The target was CysQ, a 3'(2'),5'-bisphosphate nucleotidase from Alphaproteobacteria. Its site was a hydrophobic patch formed by a helix and neighbouring strands, edged by polar loops.

Target sequence: MAADPLLDVALRAALAGGQAAMRVYADPFEVTQKDDKTPVTEADLASERVIVGMLTKAFPDIPVVSEETVPDAGFASPAARFWVVDPLDGTKEFVARNGEFAVLIGLVENGRPVLGVVHGPAIGVTYAAHGPGTAMRRRNGGDFEPIRARTPGPKGIVVIHSRSHENSRRLAEYFQDKPILERQVCGSALKFGVLAAGDADFYPRFGTTMEWDTCAGQAVLEAAGGHVFGLDGKPLAYGKPGLKNDGFLAWGAKPAW

Starting nanobody (VHH), 124 residues: QVQLVESGGGLVQAGGSLRLSCAASRYTFSSNAVAWFRRAPGKEREFVAAILVIFGVTYYADSVKGRFTISRDHAKNTVSLQMNSLRPEDTAVYYCAIALNYGRYSRPEGYDYWGQGTRVTVSA

The two are predicted to dock like this:
């Protein structure tokens, strides 16, 4: 197998960051004593410290963008390559202790997501890719296996979306006249991995996201033959001022509309 | 109210196989964890296997790895436990359980709904 130092380090960093977050997550004493977001903040910082440290040590010439490394003035310079990191995606899921949070590491080249790691440490799933045809998944200590997005079956579309109450109402209105076979509910960017593995067909998001929420998942999904469009029908761009996406529609191998 | 019904238990000789099934009423297995636990006479419930339904991620107790397989049948809305190479120490009442959240899949305290159990007896 050809060496891939970028993906190798990103995988190790995501796993190490996930382990740091799980140490906080698995401590029931801290959770039962506080009803605030202190454990979430500890997990986020612990994961970020590990990930950023590993990426910058291995690749000092590649900038790292995360919520805590981007100044308020914004990331305006279009660097040729930069990492985009969300050390703890799915803070509501972390608080709810449903396991549906993830560590996200993406690499942007010339405005496009080219490498991604989506790691669910509590669930024990890792999705990774570096370019077309390379998407792979590892489940609970097994080997990485190749994955591929699917075309929807004849019975209709399997949709995956967030638990949010507001999103549920808008989603119900959106789906009123669509051939939906099943609705799945899942937190965080893990939804991109589910599409990439051929286990769902469509992931709509109508609310604002940050580029660090979408970069890794998009890289994995596109490498698996899937598609991610902004609500305007154009691909999501990366490195934008403010690092915001307005919303997106993610599909498996073939968009149905 | 969610109700879980296990089936497929019975008497089998060591080395044989059984397949347990768990069906749910008023609940679709879609965004949750489903597990099998077992209780031998005089012991506490112990974890056997779990599946995280959306992700297809499975976990097994060390004592059953390689012999038992947990799986989901989406069309029938059931979760099954295929038990091969059965041993007398596998004798127990087997329970199906659902966790609405994935966090502590191997701990009974992490599960919200439980079935009544189905008896498996493995004779020497």
């Amino acid at each position: 197998m050809a060496a891939d130092p970028l993906l190798d380090v990103a995988l190790r960093a995501a796993l190490a960051g996930g382990q740091a977050a799980m140490r906080v997550y698995a401590d029931p004493f801290e959770v039962t004593q506080k009803d605030d977001k202190t454990p979430v903040t500890e997990a986020d910082l612990a994961s970020e410290r590990v990930i950023v440290g590993m990426l910058t040590k291995a690749f000092p010439d590649i900038p790292v963008v995360s919520e805590e490394t981007v100044p308020d003035a914004g990331f305006a310079s279009p660097a040729a390559r930069f990492w985009v990191v969300d050390p703890l995606d799915g803070t509501k899921e972390f608080v709810a202790r449903n396991g549906e949070f993830a560590v996200l590491i993406g690499l942007v080249e010339n405005g496009r997501p080219v490498l991604g790691v989506v790691h669910g440490p509590a669930i024990g799933v890792t999705y990774a890719a570096h370019g077309p045809g390379t998407a792979m998944r590892r489940r609970n200590g097994g080997d990485f296996e190749p994955i591929r997005a699917r075309t929807p079956g004849p019975k209709g579309i399997v949709v995956i979306h967030s638990r949010s109450h507001e999103n549920s109402r808008r989603l119900a209105e959106y789906f009123q006249d669509k051939p939906i076979l099943e609705r799945q509910v899942c937190g965080s960017a893990l939804k991109f991995g589910v599409l990439a593995a051929g286990d769902a067909d469509f992931y709509p998001r109508f609310g604002t996201t940050m580029e660090w929420d979408t970069c890794a998942g998009q890289a994995v999904l596109e490498a698996a033959g899937g598609h991610v469009f902004g609500l305007d029908g154009k691909p999501l761009a990366y490195g934008k001022p403010g690092l915001k996406n307005d919303g997106f529609l993610a599909w498996g191998a073939k968009p149905a509309w | 109210q969610v109700q879980l019904v296990e089936s497929g238990g019975g008497l089998v000789q060591a080395g044989g196989s059984l397949r347990l099934s768990c069906a749910a009423s008023r609940y679709t297995f879609s965004s949750n964890a489903v597990a099998w636990f077992r209780r031998a006479p005089g012991k506490e419930r112990e974890f056997v296997a779990a599946i995280l339904v959306i992700f297809g991620v499975t976990y097994y107790a060390d004592s059953v790895k390689g012999r038992f397989t947990i799986s989901r049948d989406h069309a029938k809305n059931t979760v099954s436990l295929q038990m091969n190479s059965l041993r007398p120490e596998d004798t127990a009442v087997y329970y199906c359980a659902i966790a609405l959240n994935y966090g502590r899949y191997s701990r009974p305290e992490g599960y919200d709904y439980w079935g009544q159990g189905t008896r498996v007896t493995v004779s020497a």

Numbering ran sequentially along each chain, without an antibody scheme. Initially, CDR2 covered the patch, CDR1 reached target Val185, and CDR3 lay against target Glu100. All structures and binding changes were computed, not measured. Each trial was compared with the reference, the best design so far.

## Trial 1

Glutamate went in place of Phe55, which contacted the patch at target Ile123, Cys186, Leu190 and Val194, and threonine in place of Tyr102, which met target Glu100. Predicted binding dropped sharply. No reliable pose emerged; burying a charge was one plausible cost.

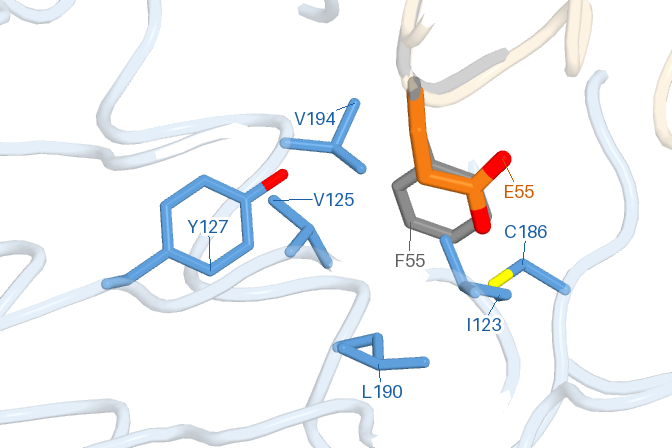
Glutamate (orange) in place of Phe55 (gray), overlaid on the earlier pose near target Ile123, Leu190 and Val194 (blue). Throughout, dashed lines are the polar contacts of just the one model drawn; the discussion ignores those that don't recur across predictions.

## Trial 2

Valine went in place of Phe55 on the patch, and asparagine in place of Gly103, which grazed target Arg97 and Asn98. The modelled effect was strongly unfavorable. Without a dependable pose, contacts could not explain it.

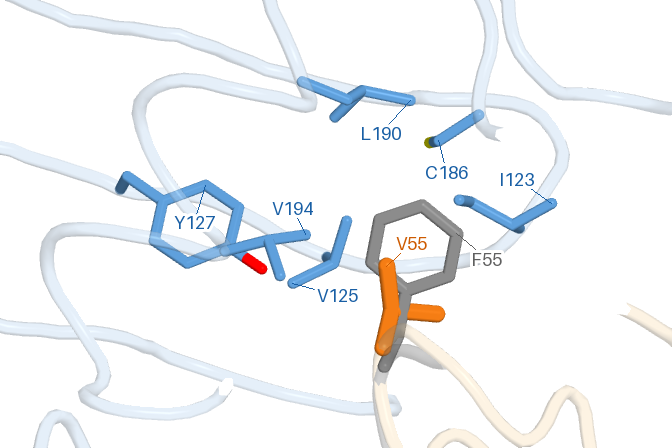
Valine in place of Phe55, near target Ile123, Cys186 and Leu190.

## Trial 3

Lysine went in place of Ser31, which hydrogen-bonded to target Val185's backbone, and tyrosine in place of Phe55 on the patch. The predicted interaction roughly kept the strength of the reference, which was retained. Tyr55 preserved the packing and hydrogen-bonded to target Glu100, but Lys31 only brushed target Arg183, and binder Ile54 lost target Val194. Gains and losses may have cancelled.

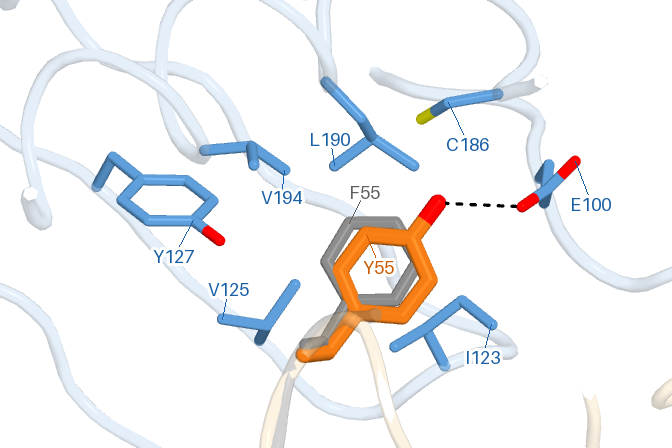
Tyrosine in place of Phe55, near target Glu100, Ile123 and Val194.

## Trial 4

Tyrosine went in place of Ile54, which touched target Gln184 and Val194, with tryptophan in place of Gly56 and tyrosine in place of Val57, both contacting target Arg139. The nanobody ended up binding far worse in the model. Its placement was uncertain; the bulky rings may have crowded CDR2.

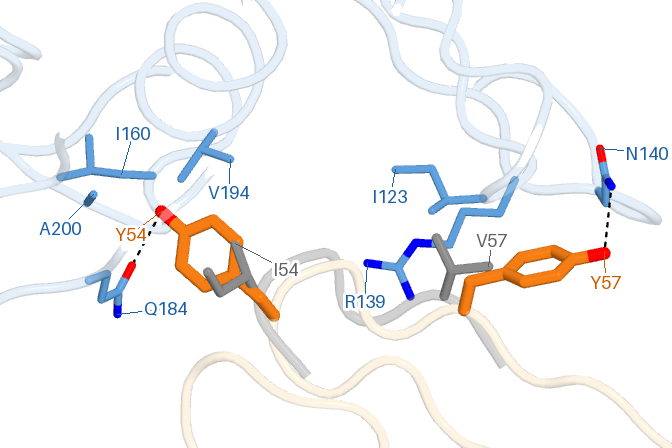
Tyrosines in place of Ile54 and Val57, near target Arg139, Gln184 and Val194.

## Trial 5

Arginine went in place of Leu100, glycine in place of Asn101, and alanine in place of Gly110. Asn101 had grazed target Asn98; the others lacked steady contacts. The target was predicted to find this variant a tighter partner, and it became the reference.

Arg100's backbone hydrogen-bonded to target Arg163, and binder Gly103 gained a backbone bond with target Asn98. Gly101 skimmed target Asn98 and Glu100, while Ala110 made no lasting contact. CDR3 may have settled better, though no substitution was isolated.

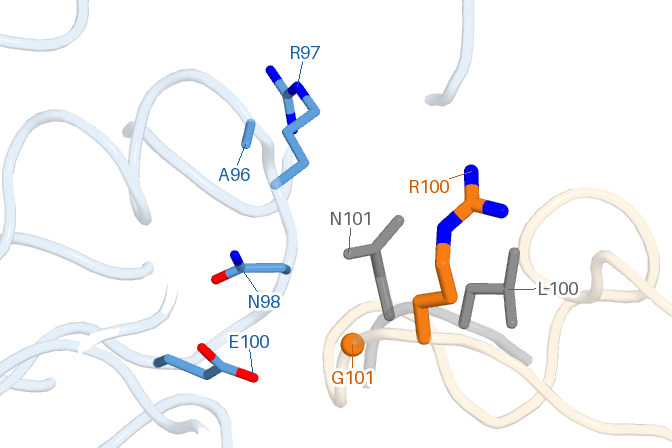
Glycine in place of Asn101 and arginine in place of Leu100, with target Asn98 and Glu100.

## Trial 6

Leucine went in place of Ile54, which contacted target Ile160, Gln184 and Val194, and in place of Arg104, which lay against target Arg97. Binding rose, per the model, and this became the reference.

Leu54 added target Cys186, Leu104 met target Pro28, and binder Ser31 settled against target Val185. Better packing, relief of repulsion between the arginines, or both could have helped.

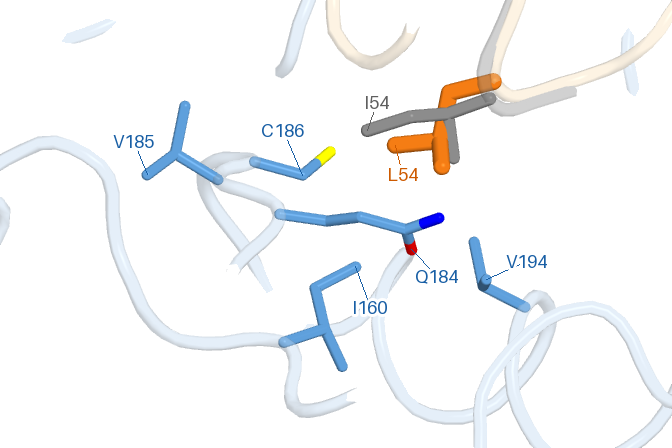
Leucine in place of Ile54, near target Ile160, Cys186 and Val194.

## Trial 7

Arginine went in place of Ser30, which grazed target Glu182 and Gln184, and isoleucine in place of Leu54 on the patch. The computed effect was strongly unfavorable. Ile54 lacked the contacts with target Ile160 and Cys186, and Arg30 only brushed target Glu166. Poorer packing probably contributed, though Arg30 may have too.

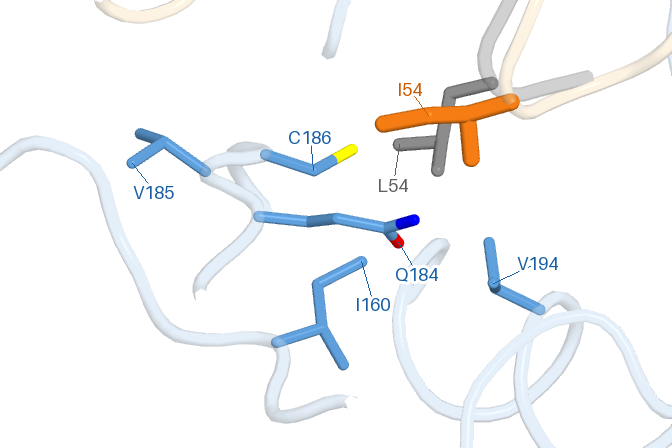
Isoleucine in place of Leu54, near target Ile160, Gln184 and Cys186.

## Trial 8

Tryptophan went in place of Phe55 on the patch, and leucine in place of Thr58, whose backbone hydrogen-bonded to target Asn140. The predicted interaction lost much strength against the reference. No trustworthy pose resulted; the larger ring perhaps did not fit.

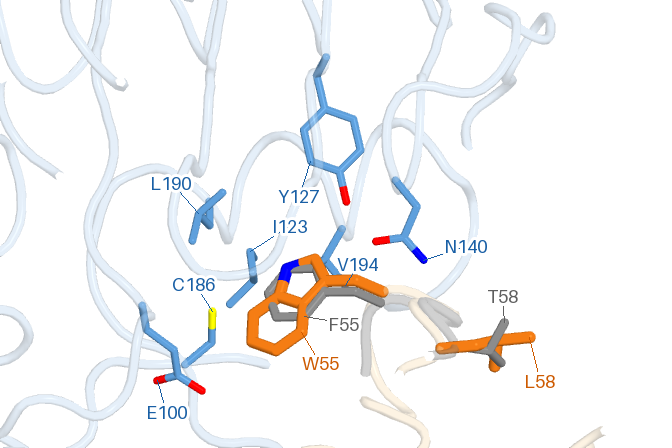
Tryptophan in place of Phe55 and leucine in place of Thr58, near target Ile123, Asn140 and Leu190.

## Trial 9

Phenylalanine went in place of Ser31, alanine in place of Gly101, and glycine in place of Arg107. Ser31 had held target Val185, Gly101 had skimmed target Asn98 and Glu100, and Arg107 had salt-bridged target Asp27 and touched target Phe29. Modelled binding ended up far worse.

The pose shifted, Phe31 and Gly107 made no steady contacts, and Ala101 grazed target Arg163. Binder Tyr59 and Tyr102 also lost contacts, suggesting that the disruption spread.

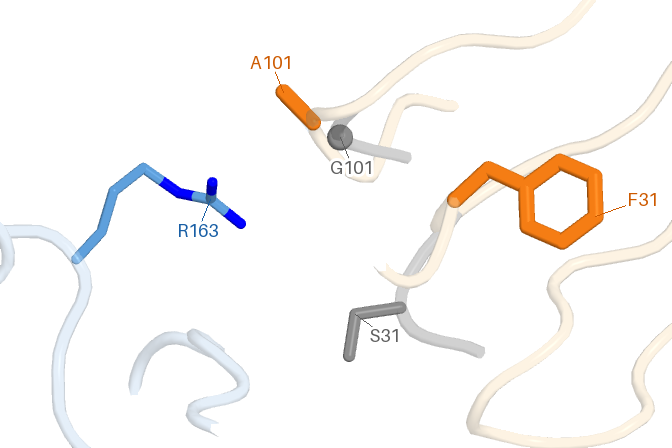
Phenylalanine in place of Ser31 and alanine in place of Gly101, with target Arg163 and the old binder overlaid on the new pose.

## Trial 10

Asparagine went in place of both Ser30 and Gly101, each only lightly touching the target, and tyrosine in place of Phe55 on the patch. The variant was predicted to be a looser partner.

Asn30 hydrogen-bonded to target Glu182 and Tyr55 to target Glu100, while Asn101 found no steady partner. Binder Leu54 lost target Gln184 and binder Tyr59 lost target Asn140, possibly outweighing the new bonds.

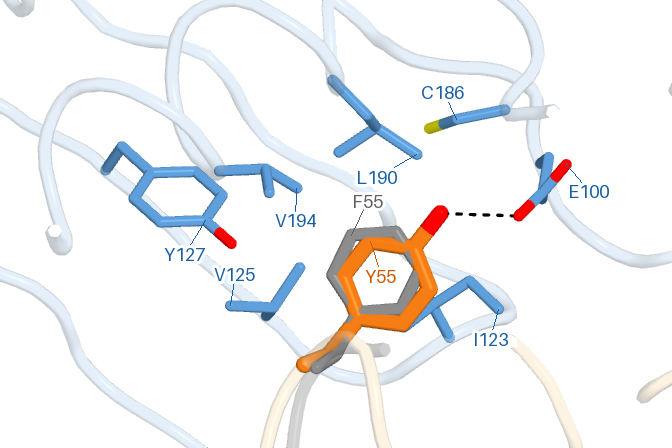
Tyrosine in place of Phe55, with target Glu100, Cys186 and Leu190.

## Trial 11

Histidine went in place of Phe55 on the patch, and valine in place of Arg107, partner of target Asp27 and Phe29. Computed binding fell steeply. His55 kept only target Ile123 and Leu190, Val107 was disengaged, and binder Leu54 and Gly103 lost contacts. The smaller, more polar ring and the missing salt bridge may both have mattered.

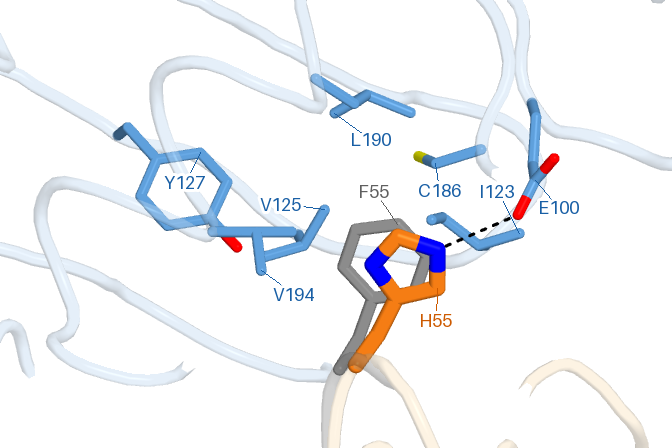
Histidine in place of Phe55, near target Ile123, Leu190 and Val194.

## Trial 12

Alanine went in place of Phe55 on the patch, isoleucine in place of Val57 beside target Arg139, and asparagine in place of Tyr102, which contacted target Asn98, Glu100 and Ile123. The predicted effect was highly unfavorable. The nanobody could not be placed reliably, plausibly because both aromatic rings were gone.

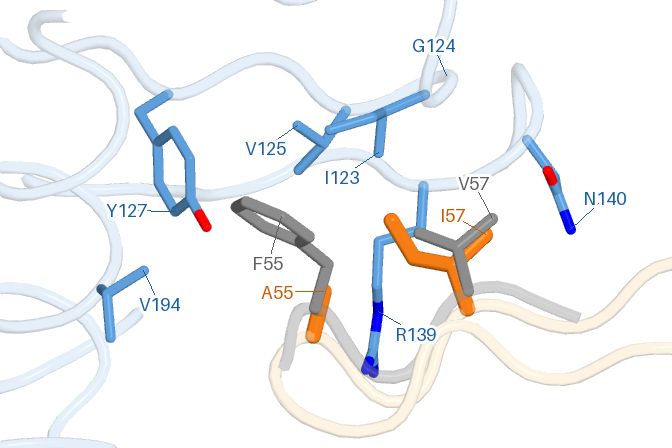
Alanine in place of Phe55 and isoleucine in place of Val57, overlaid on the earlier pose near target Ile123 and Arg139.

## Trial 13

Isoleucine went in place of Ser31, tyrosine in place of Gly103, and tryptophan in place of Arg107, residues that had bonded to target Val185, Asn98 and Asp27 respectively. The modelled interaction was far weaker than the reference's.

Those bonds vanished, as did binder Arg100's bond to target Arg163, and Tyr103 merely brushed target Arg97. The added bulk may have prevented close backbone approach.

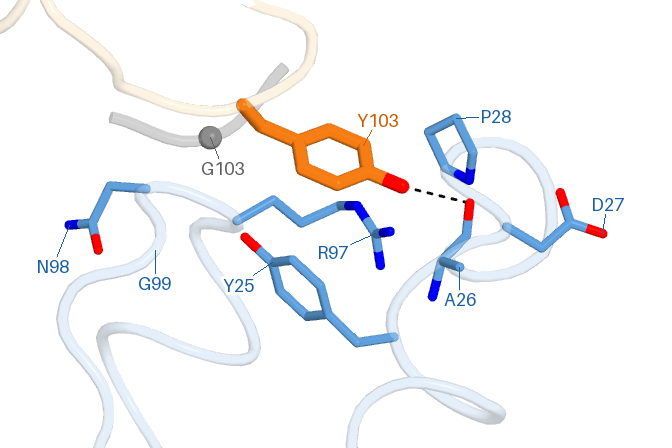
Tyrosine in place of Gly103, near target Arg97 and Asn98.

## Trial 14

Leucine went in place of binder Phe29, which had no steady contact, and glutamine in place of Leu104, which rested on target Pro28. The nanobody ended up binding better in the model and became the reference.

Leu29 remained disengaged and Gln104 grazed target Arg97, explaining little. Binder Ser30 gained a hydrogen bond to target Glu182, perhaps through an adjustment of CDR1.

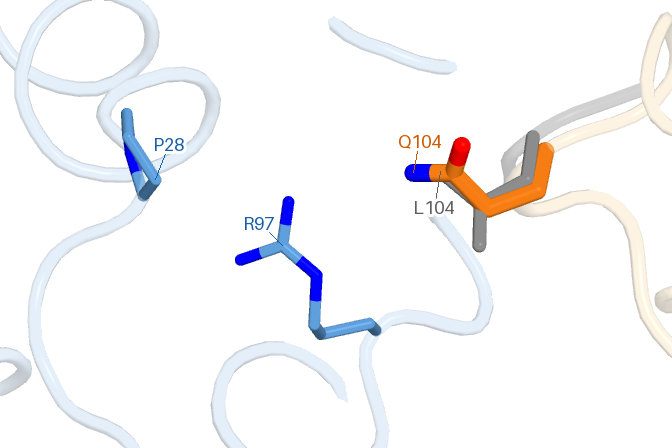
Glutamine in place of Leu104, near target Pro28 and Arg97.

## Trial 15

Arginine went in place of Ser31, alanine in place of Thr58, and phenylalanine in place of Tyr59, residues hydrogen-bonded to target Val185, Asn140 and Ile123 respectively. The target was predicted to find this a much looser partner.

Arg31 salt-bridged target Glu166 and Ala58 kept its backbone bond, but the bonds to target Val185 and Ile123 disappeared. Removing the Ser31 and Tyr59 hydroxyls probably cost more than the bridge returned.

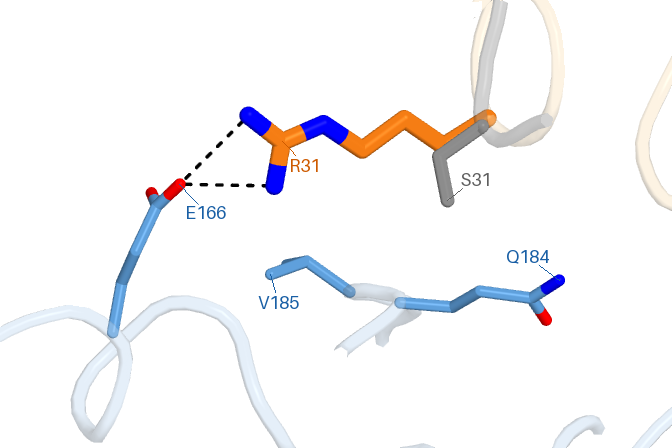
Arginine in place of Ser31, near target Glu166 and Val185.

## Trial 16

Serine went in place of both Leu52, which contacted target Ile123, and Gly101, which skimmed target Asn98, Glu100 and Arg163. Threonine went in place of Val57, beside target Arg139 and Asn140. Binding dropped sharply, per the model.

Thr57 hydrogen-bonded to target Ile123's backbone and Ser101 met target Asn98. However, Ser52 scarcely reached target Ile123, and binder Gly103 lost its backbone bond, losses that may have dominated.

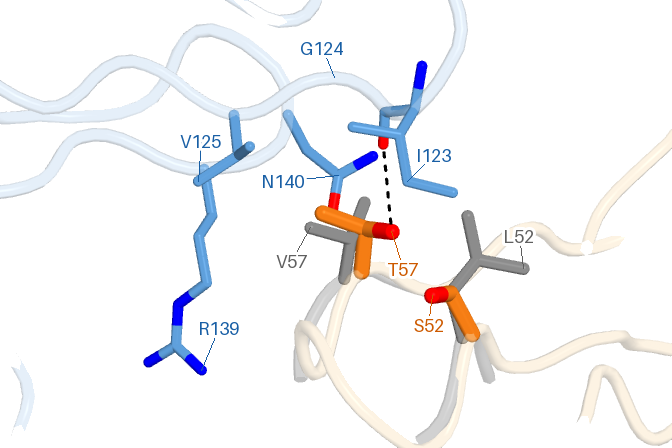
Threonine in place of Val57 and serine in place of Leu52, near target Ile123, Arg139 and Asn140.

## Trial 17

Histidine went in place of Ser31, partner of target Val185, and glutamate in place of Phe55 on the patch. The computed effect was strongly unfavorable. No credible pose formed, consistent with charge being poorly tolerated on the patch.

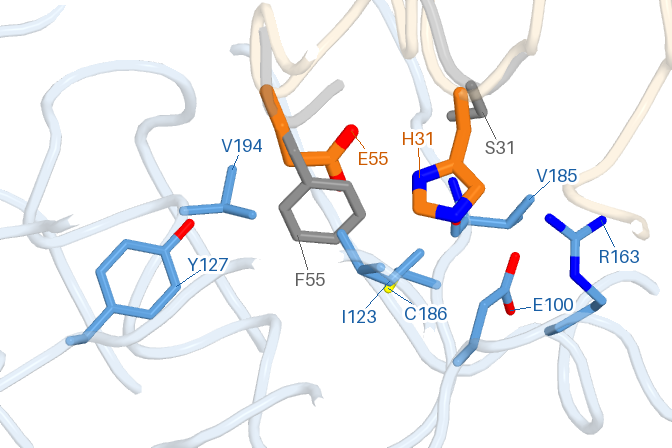
Glutamate in place of Phe55 and histidine in place of Ser31, overlaid on the earlier pose near target Ile123, Val185 and Val194.

## The overall best design

The trial 14 variant was predicted to bind far better than the start. It carried Leu29, Leu54, Arg100, Gly101, Gln104 and Ala110.

Final sequence: QVQLVESGGGLVQAGGSLRLSCAASRYTLSSNAVAWFRRAPGKEREFVAAILVLFGVTYYADSVKGRFTISRDHAKNTVSLQMNSLRPEDTAVYYCAIARGYGQYSRPEAYDYWGQGTRVTVSA

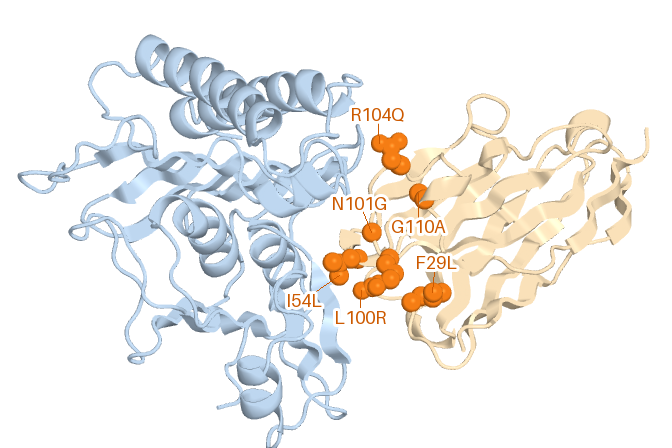
The final complex, with the target pale blue, the binder pale orange and side chains differing from the start as orange spheres.

## What the target favored

Substitutions always came in groups, so preferences at single positions remained inferences. The predictions favored a hydrophobic CDR2 core: Leu52 against target Ile123, Leu54 reaching target Ile160 and Cys186, and Phe55 on the patch. Tyrosine preserved the packing at position 55 without an overall gain, whereas variants with glutamate, alanine, valine, histidine or tryptophan there all fared far worse.

Around that core, the predictions favored hydroxyls at binder Ser30, Ser31 and Tyr59, bonding to target Glu182 and the backbones of target Val185 and Ile123. Binder Val57 and Thr58 held the edge at target Arg139 and Asn140. In CDR3, Arg100 ultimately salt-bridged target Glu166 despite lying near target Arg163. Glycines flanked the aromatic Tyr102, and the backbones of binder Tyr102 and Gly103 bonded to target Asn98.

The predictions also favored a neutral residue at binder position 104, near target Arg97. They argued against bulk at positions 31, 101 and 103, replacing Arg107, and trading established packing for new polar bonds.